Designing a nanobody against an anti-sigma factor antagonist

The target is an anti-sigma factor antagonist from Bacillota, and the binder is a 120-residue nanobody. All structures here are models of the two proteins together, and all binding outcomes are predicted from those models, not measured.

Target sequence: MENKIRISTFDNGLIIKISGELDSYKTLAYKTKIRKEMERSQPLYLIFDFKNLQFLDSAGIGLVLGRYNEVKNYGGEVGVIGLSSYAEKIVKISGLSSVIGIYKSLAQFKKEVEVKNG

Starting nanobody sequence: QVQLQESGGGLVQPGGSLRLSCAASGSISSMSNIGWYRQDPGKGRELVALIFSDGSTFYAGSVKGRFTISRDNAKNTVYLEMSSLKPEDTAVYYCNAVFISRREPPAEFWGQGTQVTVSS

In silico complex, binder last:
Amino acid sequence: MENKIRISTFDNGLIIKISGELDSYKTLAYKTKIRKEMERSQPLYLIFDFKNLQFLDSAGIGLVLGRYNEVKNYGGEVGVIGLSSYAEKIVKISGLSSVIGIYKSLAQFKKEVEVKNG
Amino acid sequence: QVQLQESGGGLVQPGGSLRLSCAASGSISSMSNIGWYRQDPGKGRELVALIFSDGSTFYAGSVKGRFTISRDNAKNTVYLEMSSLKPEDTAVYYCNAVFISRREPPAEFWGQGTQVTVSS
């Protein structure tokens, strides 16, 4: 599978789709691309789409966590969609699941996050 | 296989400080991330802090600004510096390490825990 990043917009958010492997070899370039889009739009929501993700290590987890720290500076939120059973285990045992939301789909994210009853 | 041993727990007054250590039987530089969790009696384990292989960190909101996680790769040891301690910080603190590689299934390792008690 080709290693790829594709960033697109929805409402007040970005969808970051990563295909292939997310490791130390790719994270610097991907961080630069993501940060550039975040500076342009300052999204309230940042969604990582891992549907086509084949490998995830600590560098990839750090990429997500760093974006979480940046988005939280202005009150935003980070989620992840499309986790395989492999990637879900990694996200859980690494502690990342305690920091970001795990959702089945973008539609579920919108329903649960944008609809707040207080 | 990696073994983790926590130390440095004890009884401390509110407002006091304590340093927890987590000594690993193997190289911590190969670990994807290492963290501290804590557990009150009758409750599940709560994430306290994480440190990743690239040095980035995360802190639970309840401890942010008061706790600092760090590591010393030469000593294969991870630390949790705790300051401005409150009675609600009373818990058993556990060290956790995670190993992720291309060749082996992901694995996690836990220490046996160390008791921290903040007297009211």

The site on the target comprises helical residues, including S58, I61, G62, L65, Y68, I90, I93, S94 and V99, and loop residues, including E21, D23, F55, D57 and G95. Numbering runs sequentially along each chain and follows no antibody convention.

In the starting binder, S32 of CDR1 rests on target S58, and N33 hydrogen bonds to the backbone of target S94. In CDR2, L50 lies on target G95, F52 and F58 cover the surface around target L65, and S53 hydrogen bonds to target S58. In CDR3, V98, I100, P106 and E108 lie around target I90 and I93, while R102 reaches target E21, D23 and F55. Each trial edits the running best, initially this design, and is compared with it.

Trial 1 combines S53T, S56G and R102L. Put simply, these edits are predicted to make the binder stick far less tightly. Threonine keeps the hydrogen bond to target S58, and glycine gives up only a faint touch on target L65. Leucine still lies against target F55 but cannot form arginine's salt bridges with E21 and D23. The missing charge is a likely cause, though the edits are not separated.

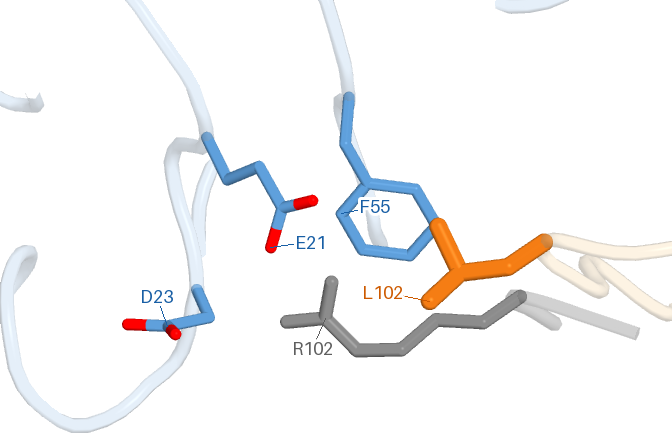
R102L beside target E21, D23 and F55, with the old side chain in gray, the new one in orange and target residues in blue. The close-ups each come from a single predicted structure, whose polar contacts are dashed; the description keeps to bonds found in a majority of the models.

In trial 2, if L50H, S101A and A107T are applied, predicted binding drops sharply. The model no longer places the binder reliably, so new contacts cannot be read. Histidine puts a polar ring where leucine met target G95, while the CDR3 edits replace residues that only grazed target F55 and I93. No single edit can be blamed.

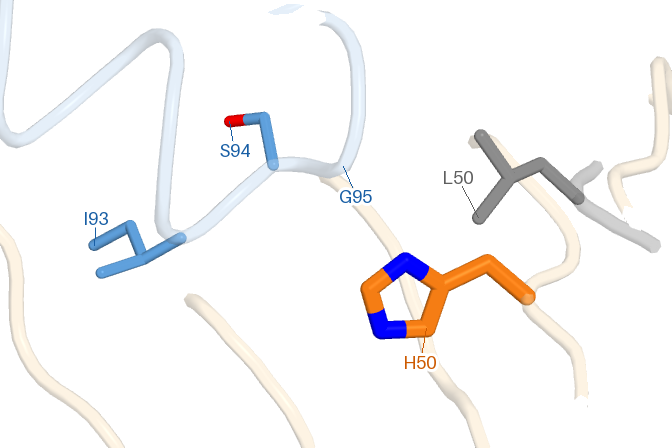
L50H with target I93, S94 and G95.

Carrying N33L, I34T and A107P in trial 3, the binder forms a weaker predicted interaction than the running best. Leucine loses asparagine's hydrogen bond to target S94 and only brushes S58, I61 and S94. Neither T34 nor P107 holds a contact. Binder Y37 and S101 gain hydrogen bonds, but S53 loses its bond to target S58 and R102 its salt bridge to D23, suggesting that the binder sits differently.

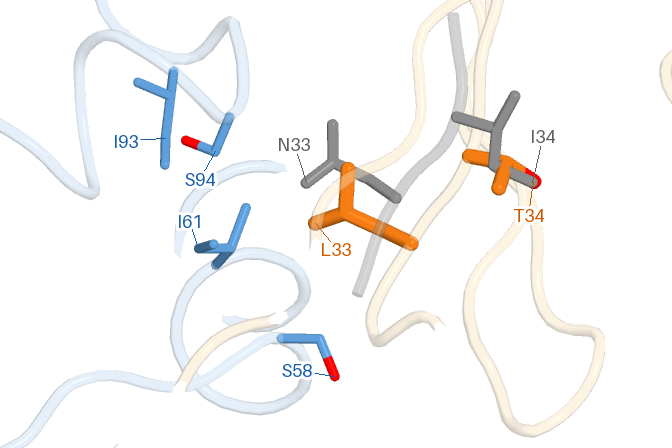
N33L and I34T with target S58, I61, I93 and S94.

Trial 4 makes F58M, S101M and P106L, and predicted affinity is greatly reduced. No dependable arrangement of the complex emerges. Binder F58 had spread its ring over target L65, Y68 and V99, and P106 had rested on Y86, K89 and I90. Trading these rigid rings for flexible side chains may be costly, although S101M could also contribute.

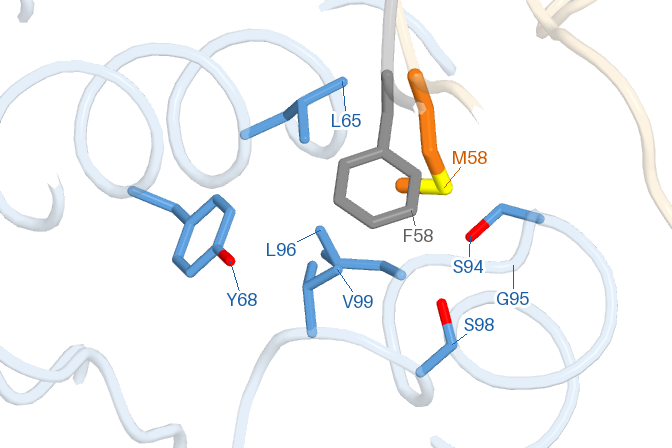
F58M among target residues including L65, Y68 and V99.

The predicted outcome for L50F in trial 5 is a loss against the running best. Leucine's contact with target G95 gives way to a glancing touch on S94, and binder L47, in the framework, takes over at G95. The larger ring apparently fits this part of CDR2 poorly.

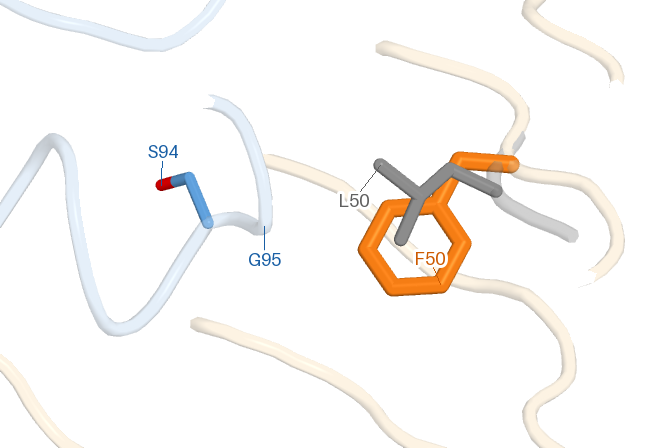
L50F with target S94 and G95.

In trial 6, L50S renders the binder about as potent as before in the prediction. Serine makes no lasting contact, and binder L47 again covers target G95. Together with trial 5, this suggests that position 50 can spare its contact more easily than it can accept a ring. The starting design remains the running best.

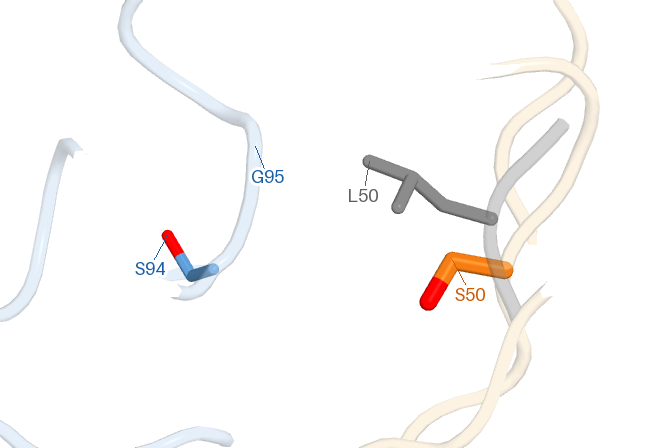
L50S with target S94 and G95.

Trial 7 tests I100D. Put simply, the edit is expected to loosen the binder's grip greatly. Isoleucine in CDR3 had nestled against target D57 and I90, whereas the variant has no trustworthy placement. Aspartate would remove a hydrophobic contact and bring a negative charge near D57, a plausible double penalty.

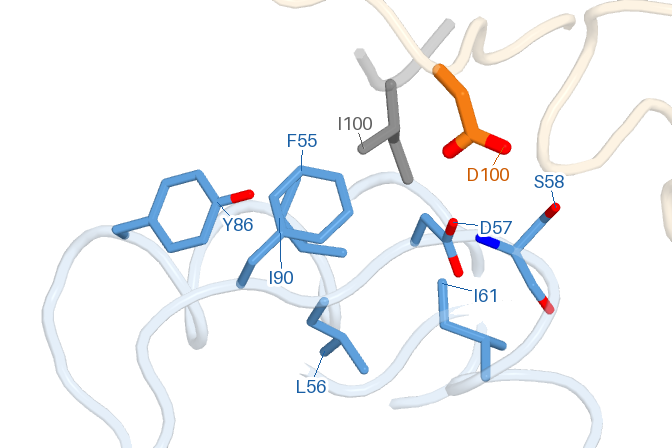
I100D, with the variant laid onto the earlier design's pose, near target F55, D57, I61 and I90.

If S56K is applied in trial 8, predicted binding goes up. Serine in CDR2 only grazed target L65, and lysine has no persistent contact at all. Elsewhere, binder Y37 gains a hydrogen bond to the backbone of target G95 and L47 settles on that residue, while S53 loses its bond to target S58. The lysine's own contacts do not explain the gain, which may be indirect. S56K is carried forward.

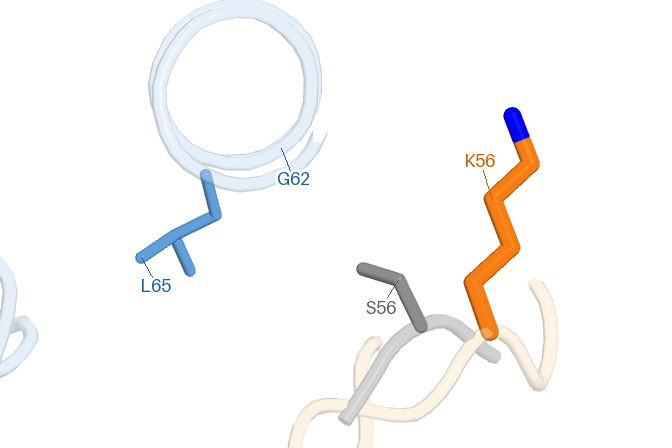
S56K with target G62 and L65.

Carrying S32L in trial 9, the binder is predicted to interact more weakly than the running best. Where serine now only skims target S58, leucine presses on S58 and I61, and CDR3 adds backbone hydrogen bonds to target Y86. However, binder F52 leaves target S58 and R102 loses its salt bridge to D23. The added bulk seems to buy contact at the expense of existing interactions.

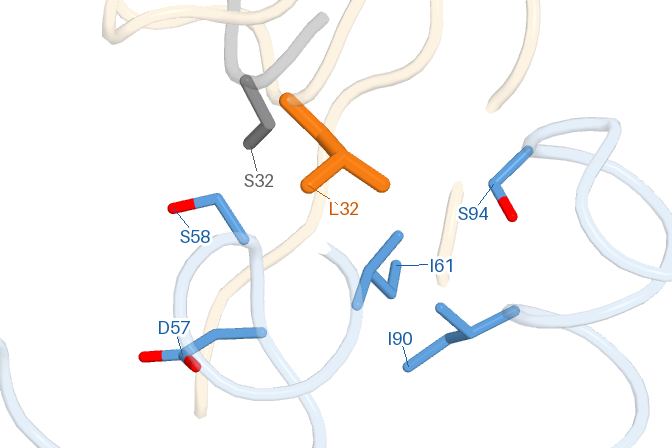
S32L near target D57, S58 and I61.

Trial 10 combines L50I, R102G and E108D, and predicted affinity is reduced. Isoleucine brushes target L65 and S94 just as leucine does in the running best, and aspartate keeps glutamate's contact with target I93. Glycine abandons target E21, D23 and F55 altogether. That makes R102G the leading suspect, though it is not tested alone.

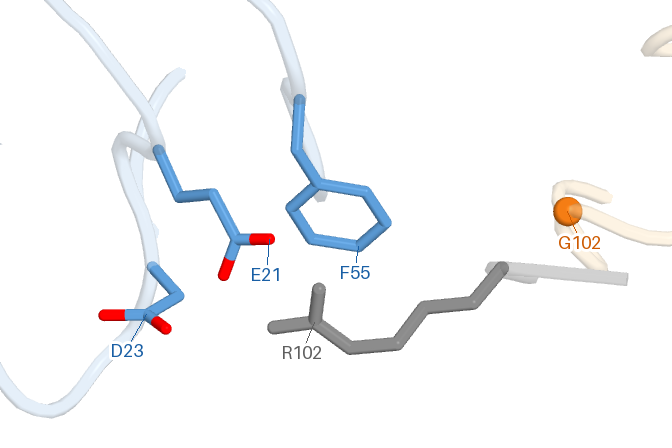
R102G with target E21, D23 and F55.

For M31L, I34T and A107P in trial 11, the predicted outcome is a large loss. The complex cannot be modelled with confidence, although binder M31 and I34 had no regular target contact and A107 only grazed target I93. Contacts therefore offer little explanation. A polar residue at 34 or a proline at 107 might disturb the fold or loop shape, and both also appeared in trial 3.

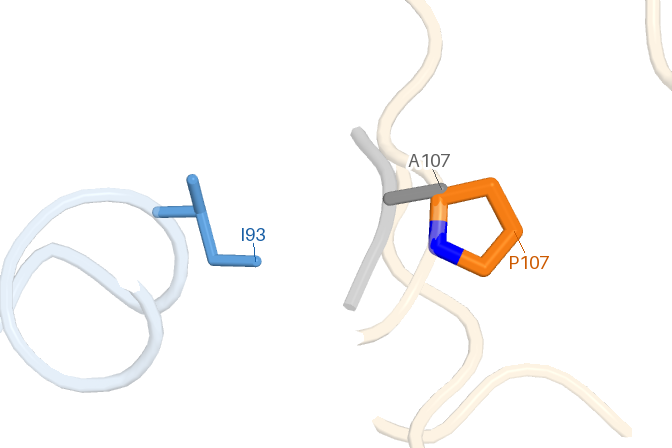
A107P with target I93.

In trial 12, R102W renders the binder less potent in the prediction. Tryptophan retains the contact with target F55 but loses the salt bridges to E21 and D23. This single edit supports the reading of trials 1 and 10: hydrophobic contact here appears to be no substitute for a positive charge facing the acidic pair.

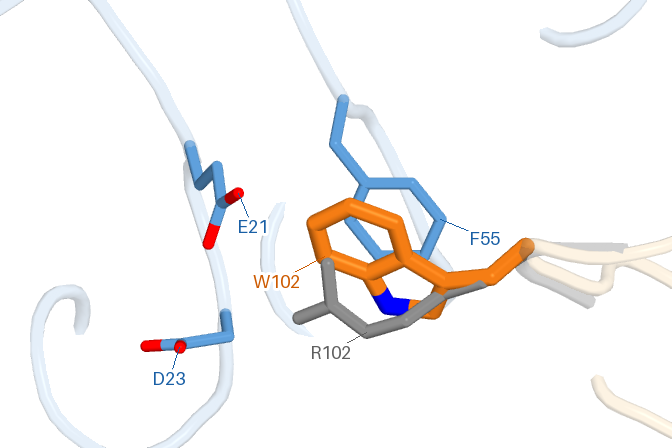
R102W with target E21, D23 and F55.

Trial 13 tests N33L alone. Put simply, it makes the modelled binder stick more tightly. Leucine exchanges the hydrogen bond to the backbone of target S94 for close contact with S58 and S94. Binder F52 gains target G62, while P106 leaves Y86. Nonpolar filling apparently outweighs the hydrogen bond. The loss in trial 3 may thus reflect the accompanying edits or the absence of K56. N33L joins the running best.

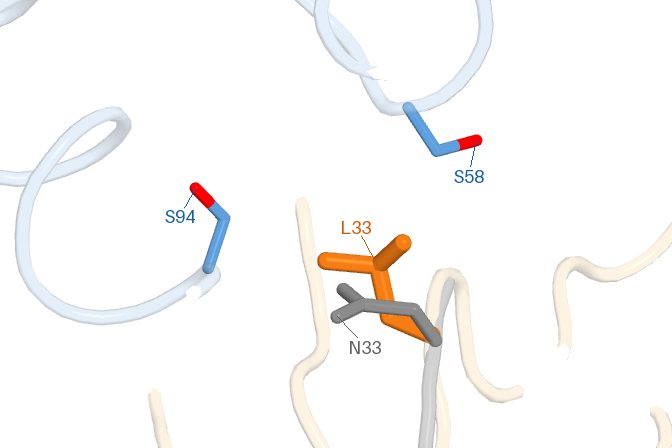
N33L with target S58 and S94.

If I100F is applied in trial 14, predicted binding goes down. The ring keeps target D57 and I90 and adds S58 and I93, but binder L33 loses its hold on S58. The two side chains may compete for space. With trial 7, this suggests that position 100 suits a hydrophobic residue of moderate size.

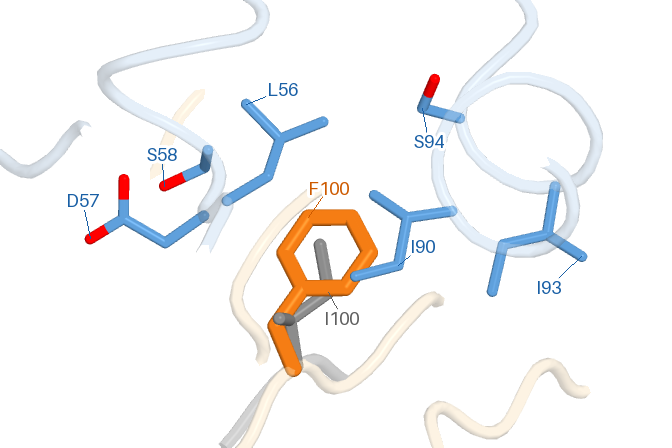
I100F among target D57, S58, I90 and I93.

Carrying L50F, S53T and S101G in trial 15, the binder forms a weaker predicted interaction than the running best. Phenylalanine firms up a light contact with target L65, threonine loses serine's faint touch on target S58, and glycine still grazes target F55. Meanwhile binder L33 loses target S58, and binder F58 loses target N69. Crowding at position 50 would agree with trial 5, but the other edits may share the cost.

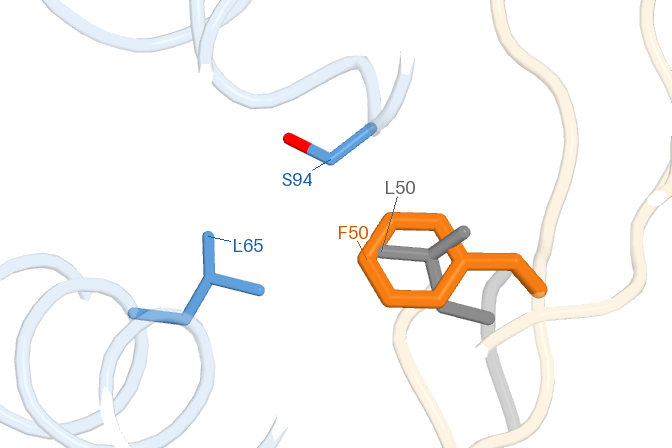
L50F with target L65 and S94.

Predicted affinity after S53K in trial 16 is essentially unchanged. Serine was scarcely touching target S58, lysine makes no stable contact, and binder P106 picks up target I93. There seems to have been little to lose at position 53 in this design. The edit is not kept.

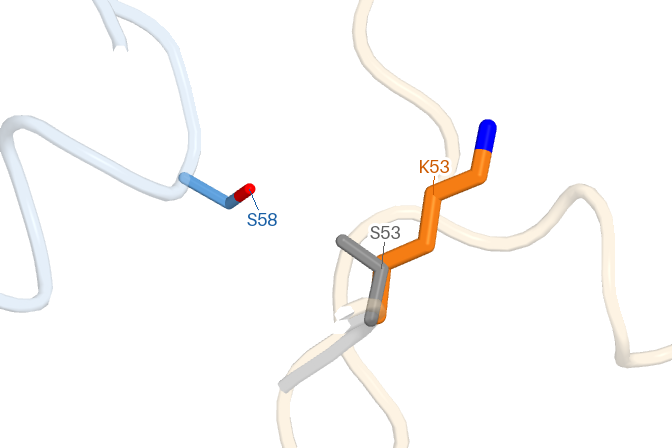
S53K with target S58.

The predicted outcome for L33G in trial 17 is a large loss against the running best. Glycine gives up both target S58 and S94, and binder F52 loses target G62, although P106 regains Y86. Removing the side chain probably leaves a gap and loosens CDR1, consistent with the value of filling this space.

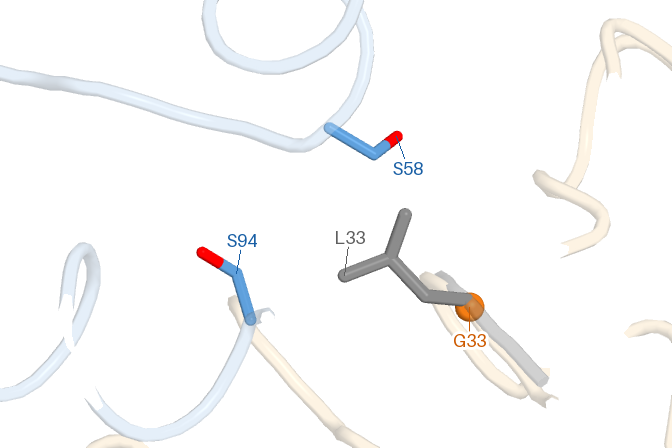
L33G with target S58 and S94.

In trial 18, L33I, S53D and E108D render the binder more potent in the prediction. Isoleucine keeps target S58 and S94 and adds I61. D53 turns serine's faint touch into a hydrogen bond with target S58, while D108 stays against target I93. Binder L47 shifts from target G95 to S98. Both the wider hydrophobic contact and the restored bond could help, but their shares are unknown. All three edits are kept.

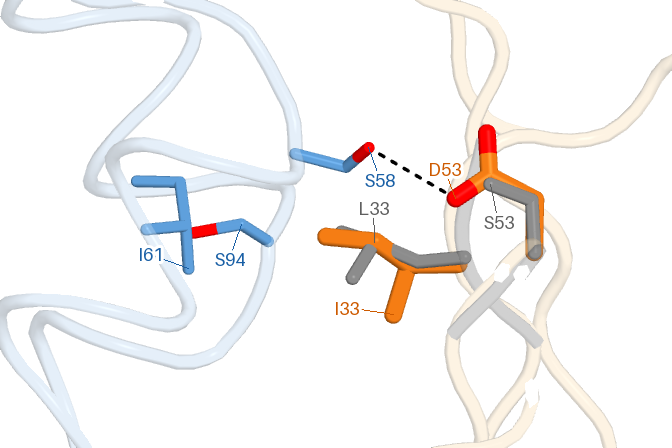
L33I and S53D with target S58, I61 and S94.

This design is the overall best. It differs from the start by N33I, S53D, S56K and E108D, its interface is modelled with confidence, and it is predicted to bind far better.

Final nanobody sequence: QVQLQESGGGLVQPGGSLRLSCAASGSISSMSIIGWYRQDPGKGRELVALIFDDGKTFYAGSVKGRFTISRDNAKNTVYLEMSSLKPEDTAVYYCNAVFISRREPPADFWGQGTQVTVSS

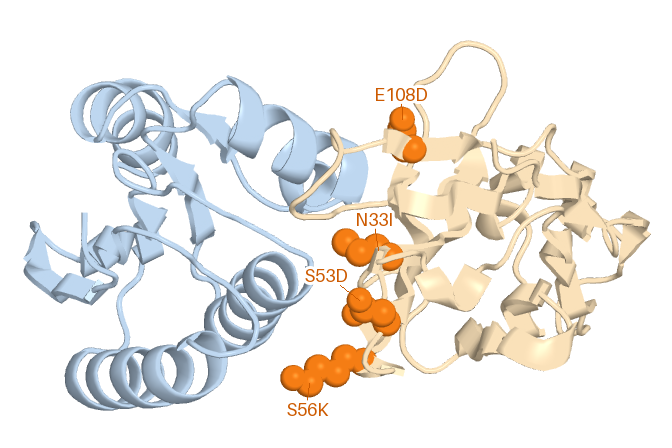
The whole final complex, with the target in pale blue, the binder in pale orange and side chains that differ from the start as orange spheres.

The predictions favor a binder that covers this target's hydrophobic helical surface and pairs with its acidic edge. Binder position 33 suits leucine or isoleucine between target S58 and S94, position 100 suits isoleucine against target D57 and I90, and position 102 suits arginine facing target E21 and D23. The best design also retains F52 and F58 around target L65, and V98 and P106 near target I93 and I90, though none is tested alone. Lysine at 56 is favored without a direct contact, whereas the aspartates at 53 and 108 have support only as part of a combination.

The predictions argue against emptying position 33, removing the charge at 102, or placing an acid at 100. They also disfavor extra bulk at 32, 50 and 100, even where the larger side chain touches more of the target.